The binder covers a stretch of β-sheet on the DNA mismatch repair protein MutT from Bacillales, where aromatic and aliphatic side chains lie exposed between loops rich in acidic residues. The binder itself is a 68-residue miniprotein of three helices.

Target sequence: MYDWKGASALCMNEGRLLMVLQGKEEEEKRWSVPSGGLEIGETLSECCEREVWEETGYRVNAGKHLYTKWGCEGDISTTIQYYEVQLLGGKATLQDPDGLIHKIEWISFGELNDLPLCFPEDQSILEAYMSKKHNIL

Starting binder: LDADEVARRNRGGSSGHLYMFYFRLNRLKQEMEASGRASPEEIAEVERAQRLIIALFEEFDRRQEAAQ

Predicted complex (target, then binder):
Amino acid sequence: MYDWKGASALCMNEGRLLMVLQGKEEEEKRWSVPSGGLEIGETLSECCEREVWEETGYRVNAGKHLYTKWGCEGDISTTIQYYEVQLLGGKATLQDPDGLIHKIEWISFGELNDLPLCFPEDQSILEAYMSKKHNIL
Amino acid sequence: LDADEVARRNRGGSSGHLYMFYFRLNRLKQEMEASGRASPEEIAEVERAQRLIIALFEEFDRRQEAAQ
Repeated sequence: MYDWKGASALCMNEGRLLMVLQGKEEEEKRWSVPSGGLEIGETLSECCEREVWEETGYRVNAGKHLYTKWGCEGDISTTIQYYEVQLLGGKATLQDPDGLIHKIEWISFGELNDLPLCFPEDQSILEAYMSKKHNIL
Repeated sequence: LDADEVARRNRGGSSGHLYMFYFRLNRLKQEMEASGRASPEEIAEVERAQRLIIALFEEFDRRQEAAQ
């Protein structure tokens, strides 16, 4: 059983959630929040910040841990930490070294329901998070 | 998709993308098993692809350790 650990970023700006469209050239592209696997020598908070930078070109500061997603898929167990992140600066830049990120968008709550997600179970996590923020003001 | 080709295409790929691909393969295998239409050979090929992806994860970890 391989143990995979990662982080996902929940970045809100003006009521919209930062998301990326990703996939290989031959695959149907799907959406996710910026995310990726823990690397040696970093914390999960640092992993989260690094993945946002790599996938989007935005600089963020990882703040509150909001959710932990546990899973088991075949012979891989997964633990993914979701952090609320604060936008510090930068601009949308397709700079992913693997060439797998195709779009960087700020997604509204209404738009979220129409997006094909990389991980279908994220739908409820993202909706719950955005619903809490939508009720502010 | 052929298991050897999967491994070749994913060499050097990011850990997150490899997991996403493993996730999709596992769901495909579950569908094949549930339908009853897939041959044992077709199922074994998907399982071989899954094992190759795990080997790529392990190689990625080794390379990170060696780079320290």

Every structure and every effect on binding described here is computed, not measured. Each round mutates the best design so far, which I call the reference.

Round 1 changes tyrosine 19 to leucine in the binder's second helix, where the ring lies against target Trp4, Ile76, Thr78 and Phe119. In a word, predicted binding is better, and by a wide margin, so this becomes the reference. Leucine gives up Phe119 but keeps the strand residues, while binder Phe23 and Asn26 also lose contacts. I suspect the smaller side chain seats more comfortably on the sheet, though the contacts alone don't explain the gain.

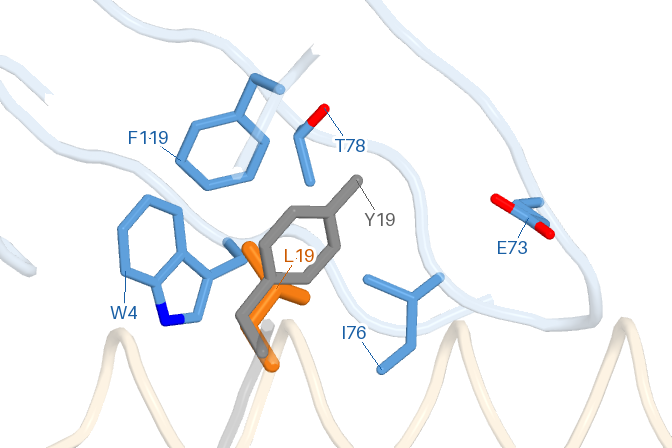
Tyrosine 19 to leucine, with the old side chain gray, the new one orange, and target Trp4, Glu73, Ile76, Thr78 and Phe119 blue. The close-ups each come from a single predicted structure, whose polar contacts are dashed; the text follows the consensus of the predictions, so the two can differ.

Round 2 takes glutamate 58 to glutamine in the third helix, beside target Tyr2. For binding, the mutation is predicted to be inconsequential, and the reference stays. Glutamine leans on the same ring, so that contact probably needs no charge.

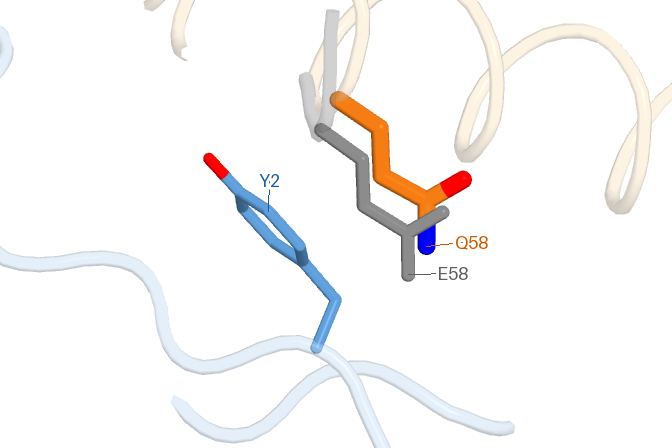
Glutamate 58 to glutamine, with target Tyr2.

Round 3 pairs arginine 9 to tyrosine with serine 14 to lysine. The arginine, in the first helix, forms a salt bridge to target Glu26 and a backbone hydrogen bond with Lys24; the loop serine grazes target Asp98 and Leu100. The computed change in binding is essentially nil, and neither is kept. The tyrosine meets target Leu100, and the lysine hydrogen-bonds to Tyr2 and the backbone of Gly37 and Leu38. These gains may offset the losses, which include binder Ser15's hydrogen bond to target Trp4.

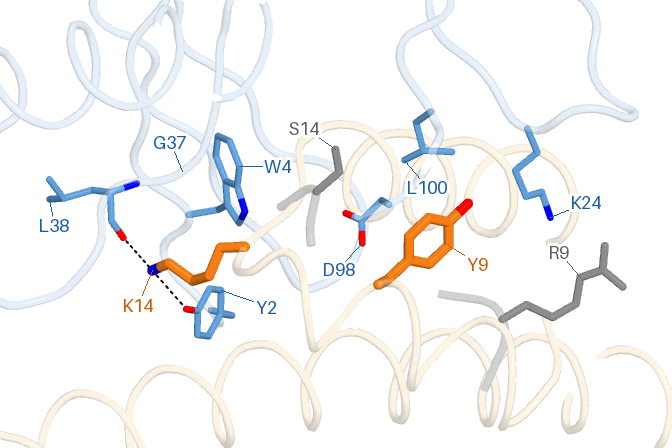
Arginine 9 to tyrosine and serine 14 to lysine, the old binder overlaid on the new pose, with target Tyr2, Lys24, Gly37, Leu38, Asp98 and Leu100.

Round 4 changes glycine 13 to lysine and phenylalanine 57 to arginine. The loop glycine brushes target Asp98, and the phenylalanine reaches from the third helix to target Tyr2, Trp4 and Ile76. Versus the reference, this is predicted to bind far worse and is dropped. It cannot be placed reliably on the target, so there are no contacts to read. A charge in that hydrophobic patch could be responsible, as could losing glycine's flexibility.

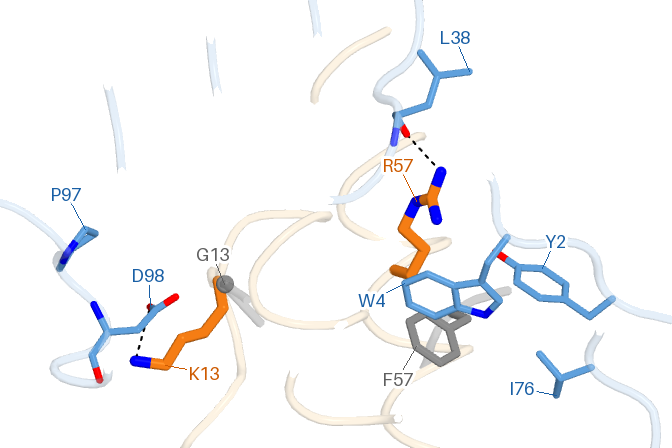
Glycine 13 to lysine and phenylalanine 57 to arginine, with target Tyr2, Trp4, Ile76 and Asp98.

Round 5 combines serine 15 to alanine with phenylalanine 57 to leucine. The serine, early in the second helix, hydrogen-bonds to target Trp4, which the phenylalanine also touches. If these go ahead, the reference is expected to remain much the better binder, so it stays. The pose shifts, alanine has no stable partner, and leucine reaches only target Tyr2. Loosening both holds on Trp4 together may let the binder slide.

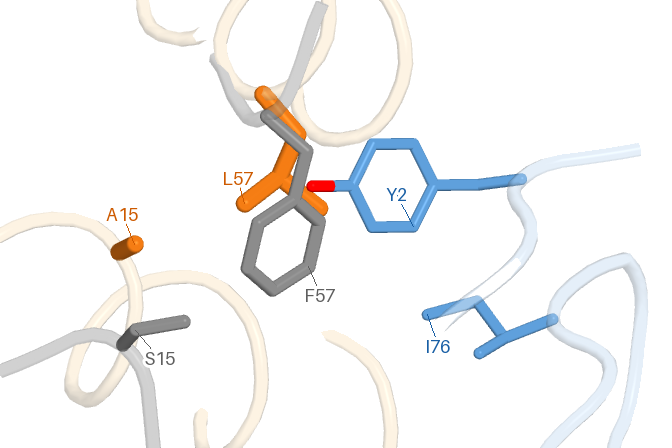
Serine 15 to alanine and phenylalanine 57 to leucine, the old binder overlaid on the new pose, with target Tyr2 and Ile76.

Round 6 makes leucine 19 to valine, over target Trp4, Ile76 and Thr78, and arginine 27 to tyrosine, at a salt bridge from the second helix to target Glu73. My word for the prediction is worse, and both are discarded. Valine reaches only Trp4, and tyrosine finds no lasting contact. Valine is probably too short to span the strands, though its effect isn't isolated.

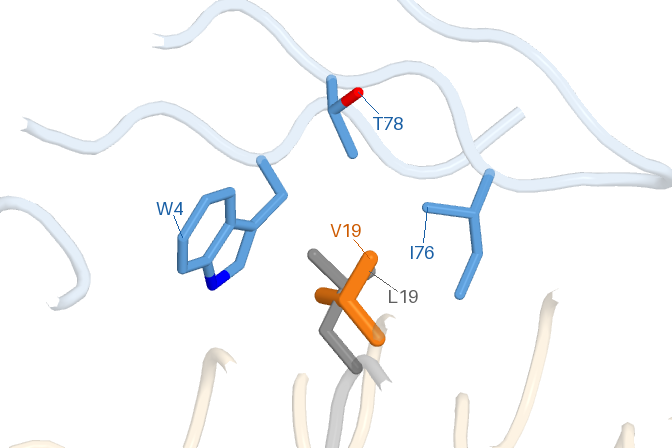
Leucine 19 to valine, with target Trp4, Ile76 and Thr78.

Round 7 changes tyrosine 22 to phenylalanine and arginine 24 to lysine, both in the second helix. The tyrosine rests on target Gly74 and Ile76 and hydrogen-bonds to the Asp75 backbone; the arginine pairs with target Glu27. For modelled binding this is harmful, and the reference stands. The ring contacts and salt bridge survive but the hydrogen bond goes, making the missing hydroxyl my main suspect.

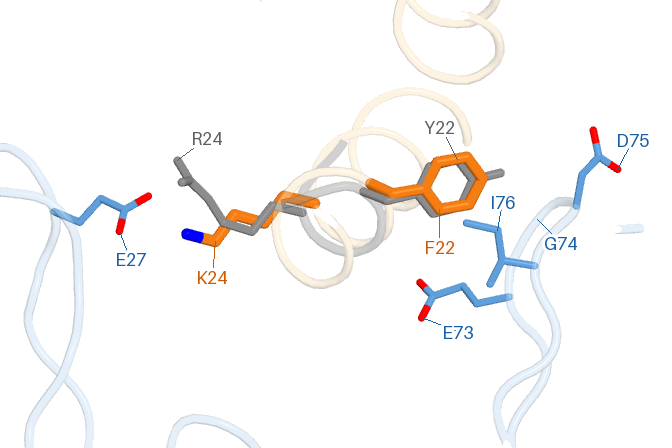
Tyrosine 22 to phenylalanine and arginine 24 to lysine, with target Glu27, Gly74, Asp75 and Ile76.

Round 8 couples phenylalanine 21 to glutamate with phenylalanine 57 to leucine. The former, in the second helix, skims target Glu27; the latter covers target Tyr2, Trp4 and Ile76. Predicted binding increases, and both mutations enter the reference. Glutamate forms a salt bridge to target Lys24 despite the nearby Glu27, and leucine again touches only Tyr2. Binder Ser14 gains a hydrogen bond to target Asp98, and binder Ser15 a backbone one to Trp4. Giving an underused aromatic position a charged partner plausibly helps. Leucine 57 is evidently acceptable here, which casts suspicion on the alanine in round 5.

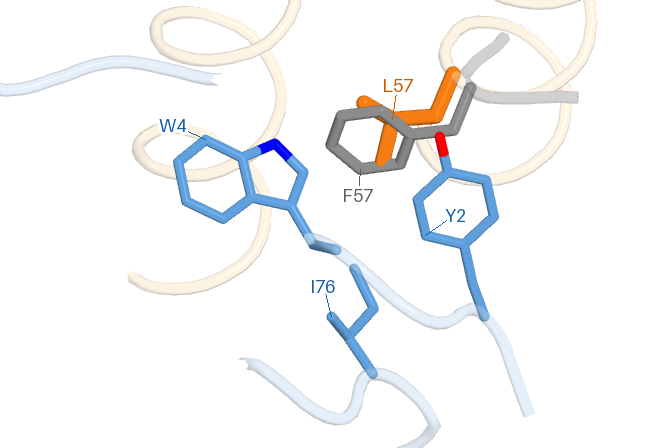
Phenylalanine 57 to leucine, with target Tyr2, Trp4 and Ile76.

Round 9 tries serine 15 to alanine and glutamate 21 to tyrosine, replacing partners of target Trp4 and Lys24 respectively. Against the reference, the variant is modelled to bind far worse and is set aside. Alanine hardly reaches Trp4, and tyrosine loses the salt bridge and only grazes target Glu27. Either could matter, but alanine 15 has now accompanied two large drops.

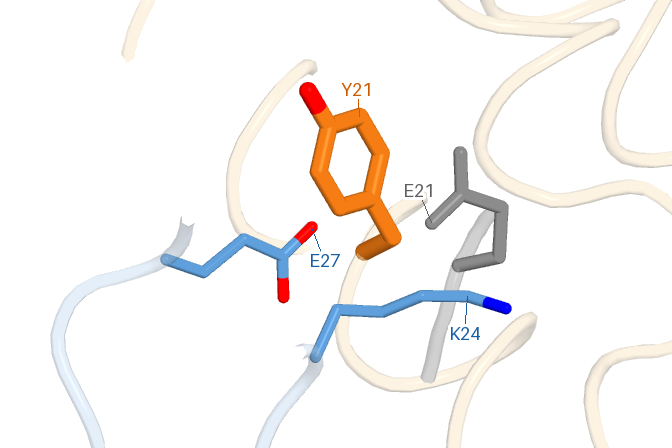
Glutamate 21 to tyrosine, with target Lys24 and Glu27.

Round 10 makes asparagine 10 to aspartate, at a glancing contact between the first helix and target Lys24, and arginine 24 to glutamate, at the bridge to target Glu27. With these in place, the reference is still the better predicted binder and is retained. Aspartate holds nothing steadily, and glutamate sits close to Glu27, probably turning attraction into repulsion.

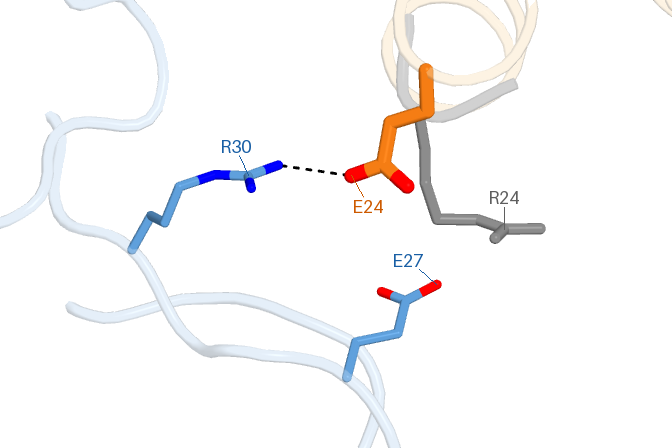
Arginine 24 to glutamate, with target Glu27 and Arg30.

Round 11 changes arginine 27 to glutamine and aspartate 61 to proline. The arginine bridges to target Glu73, and the aspartate hydrogen-bonds from the third helix to target Tyr2. Summed up, the prediction is worse, so neither is kept. Both interactions disappear, and proline lies against target Ile40 instead. Lacking an amide hydrogen, it may also distort its helix.

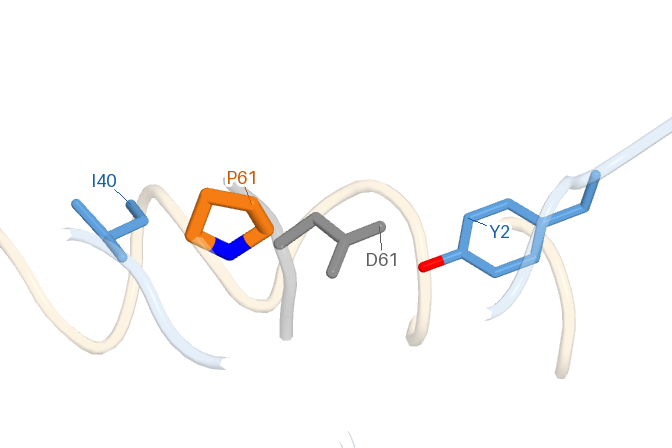
Aspartate 61 to proline, with target Tyr2 and Ile40.

Round 12 takes tyrosine 22 to leucine, along target Gly74 to Ile76, and glutamine 64 to methionine, where the third helix meets target Glu39 and Ile40. For predicted binding this is very harmful, and the reference holds. Methionine keeps the glutamine's neighbours, but leucine retains only Ile76, and binder Leu19 loses its own contact there. That points toward position 22, now missing both ring and hydroxyl.

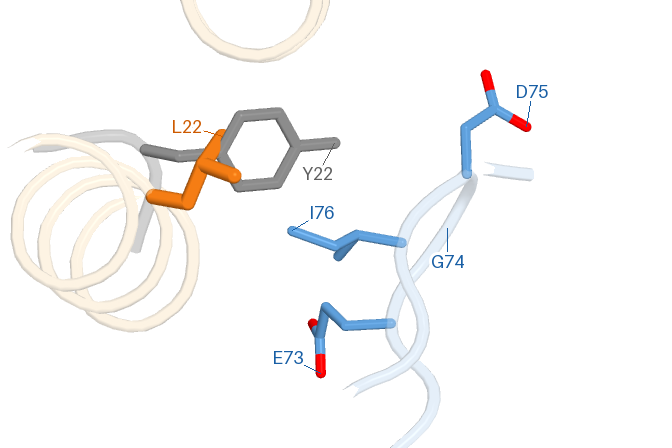
Tyrosine 22 to leucine, with target Glu73, Gly74, Asp75 and Ile76.

Round 13 pairs leucine 19 to histidine, over target Trp4, Ile76 and Thr78, with asparagine 26 to arginine, further along the helix against target Glu73. Computed binding decreases, and both are dropped. Histidine hydrogen-bonds to Thr78 but leaves Ile76, while the new arginine bridges to Glu73 in place of binder Arg27. A polar ring likely suits this greasy spot less well than leucine.

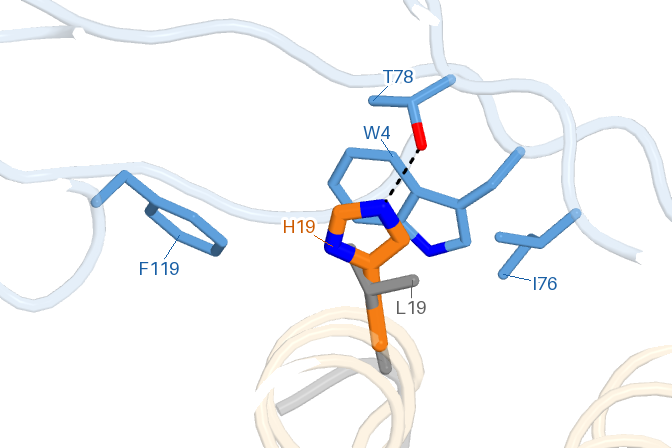
Leucine 19 to histidine, with target Trp4, Ile76, Thr78 and Phe119.

Round 14 changes glutamate 21 to lysine and arginine 27 to serine, at the salt bridges to target Lys24 and Glu73. This is predicted to bind about as well as the reference, which stays. Lysine pairs with target Glu27 instead, and serine scarcely reaches Glu73. Position 21 seems able to use either charge, and the bridge from position 27 looks dispensable.

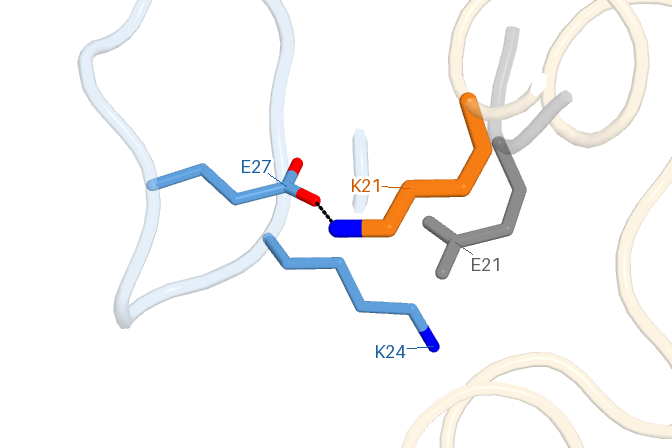
Glutamate 21 to lysine, with target Lys24 and Glu27.

Round 15 takes asparagine 26 to serine, against target Glu73. If it goes ahead, the reference is roughly matched in predicted binding, so asparagine remains. Serine keeps the contact and adds a hydrogen bond, while binder Arg27 loses its bridge to the same glutamate, perhaps an even exchange.

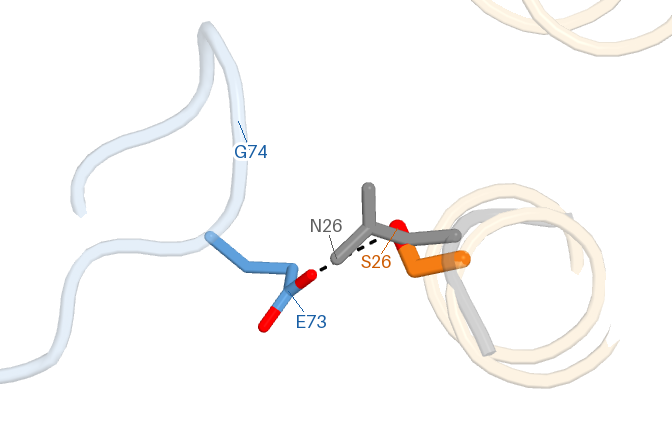
Asparagine 26 to serine, with target Glu73 and Gly74.

Round 16 makes histidine 17 to alanine and phenylalanine 23 to isoleucine in the second helix. The histidine touches target Asp98 and Leu100, the phenylalanine target Glu73 and Phe119. The one-word prediction is better, and both join the reference. Alanine keeps only Asp98, isoleucine keeps the ring's partners, and binder Ser15 now holds target Trp4 by the backbone hydrogen bond alone. Less bulk may let the helix settle, but the contacts offer no clear explanation, and neither mutation can take sole credit.

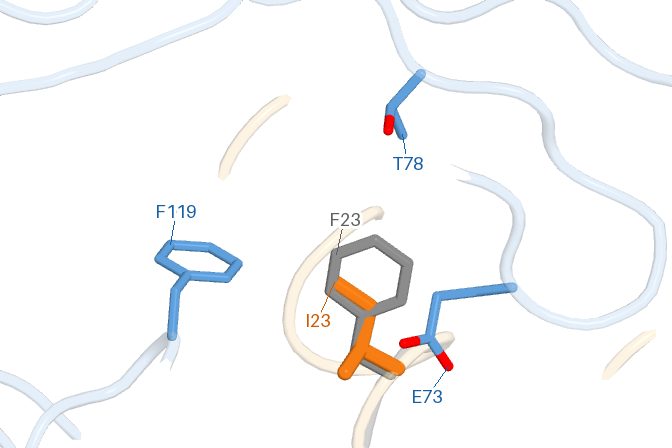
Phenylalanine 23 to isoleucine, with target Glu73, Thr78 and Phe119.

Round 17 combines serine 15 to valine, at that backbone bond, with tyrosine 22 to glutamate, where the tyrosine engages target Glu73, Asp75 and Ile76. For binding, the pair is predicted to be severely harmful and is rejected. No trustworthy pose emerges. A carboxylate beside the target's acids and a β-branched residue at the helix start are both plausible causes.

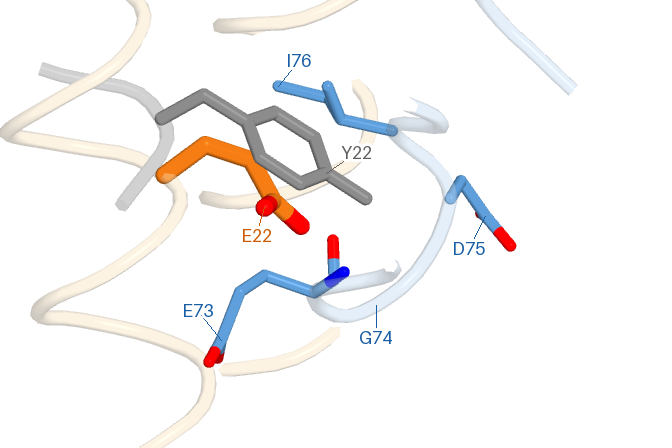
Tyrosine 22 to glutamate, with target Glu73, Gly74, Asp75 and Ile76.

Round 18 repeats glutamate 58 to glutamine on the current reference, still beside target Tyr2. Predicted binding shows no appreciable change, and glutamate stays. The Tyr2 contact persists, again suggesting indifference to charge, though binder Gln68 loses a hydrogen bond to the backbone of target Ile40.

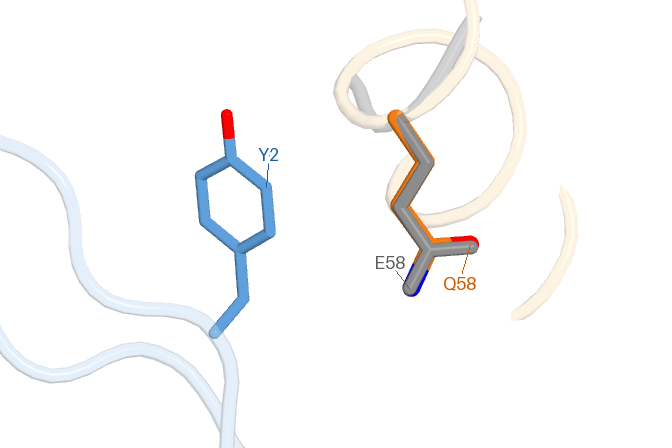
Glutamate 58 to glutamine, next to target Tyr2.

The best design overall comes from round 16 and is predicted to bind far better than the start, with a confidently modelled interface. It carries histidine 17 to alanine, tyrosine 19 to leucine, phenylalanine 21 to glutamate, phenylalanine 23 to isoleucine and phenylalanine 57 to leucine.

Final binder: LDADEVARRNRGGSSGALLMEYIRLNRLKQEMEASGRASPEEIAEVERAQRLIIALLEEFDRRQEAAQ

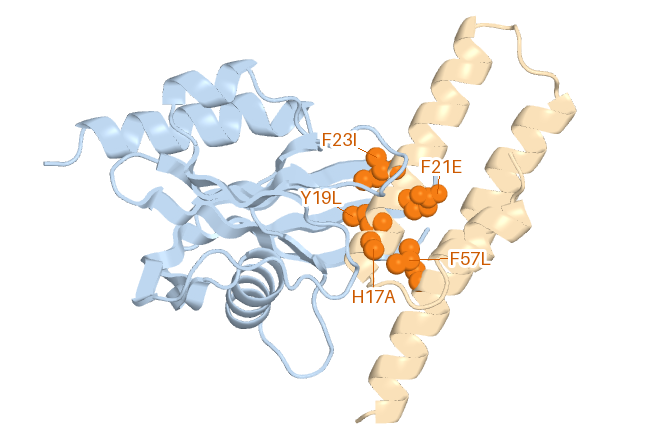
The whole final complex, with the target pale blue, the binder pale orange and side chains that differ from the start as orange spheres.

The predictions favor a binder whose second helix lays medium-sized hydrophobic side chains on the target. The clearest case is leucine at 19, over target Trp4, Ile76 and Thr78, with binder Met20 and Ile23 meeting target Phe119 nearby. On the evidence of paired mutations, they also favor tyrosine at 22, bonded to the backbone of target Asp75, and serine at 15 beside target Trp4, although the serine's side-chain hydrogen bond seems optional. Alanine at 17 does well together with isoleucine at 23. Facing target Lys24 and Glu27, either charge appears to serve at binder position 21, while arginine is favored at 24. The third helix covers target Tyr2 with a hydrophobic residue at 57 and a hydrogen-bonding aspartate at 61, and positions 26, 27 and 58 allow some polar substitution. The predictions argue against tyrosine at 19 and, less directly, against valine or histidine there, replacing binder Ser15 or Tyr22, an acid at 24, arginine at 57 and proline at 61.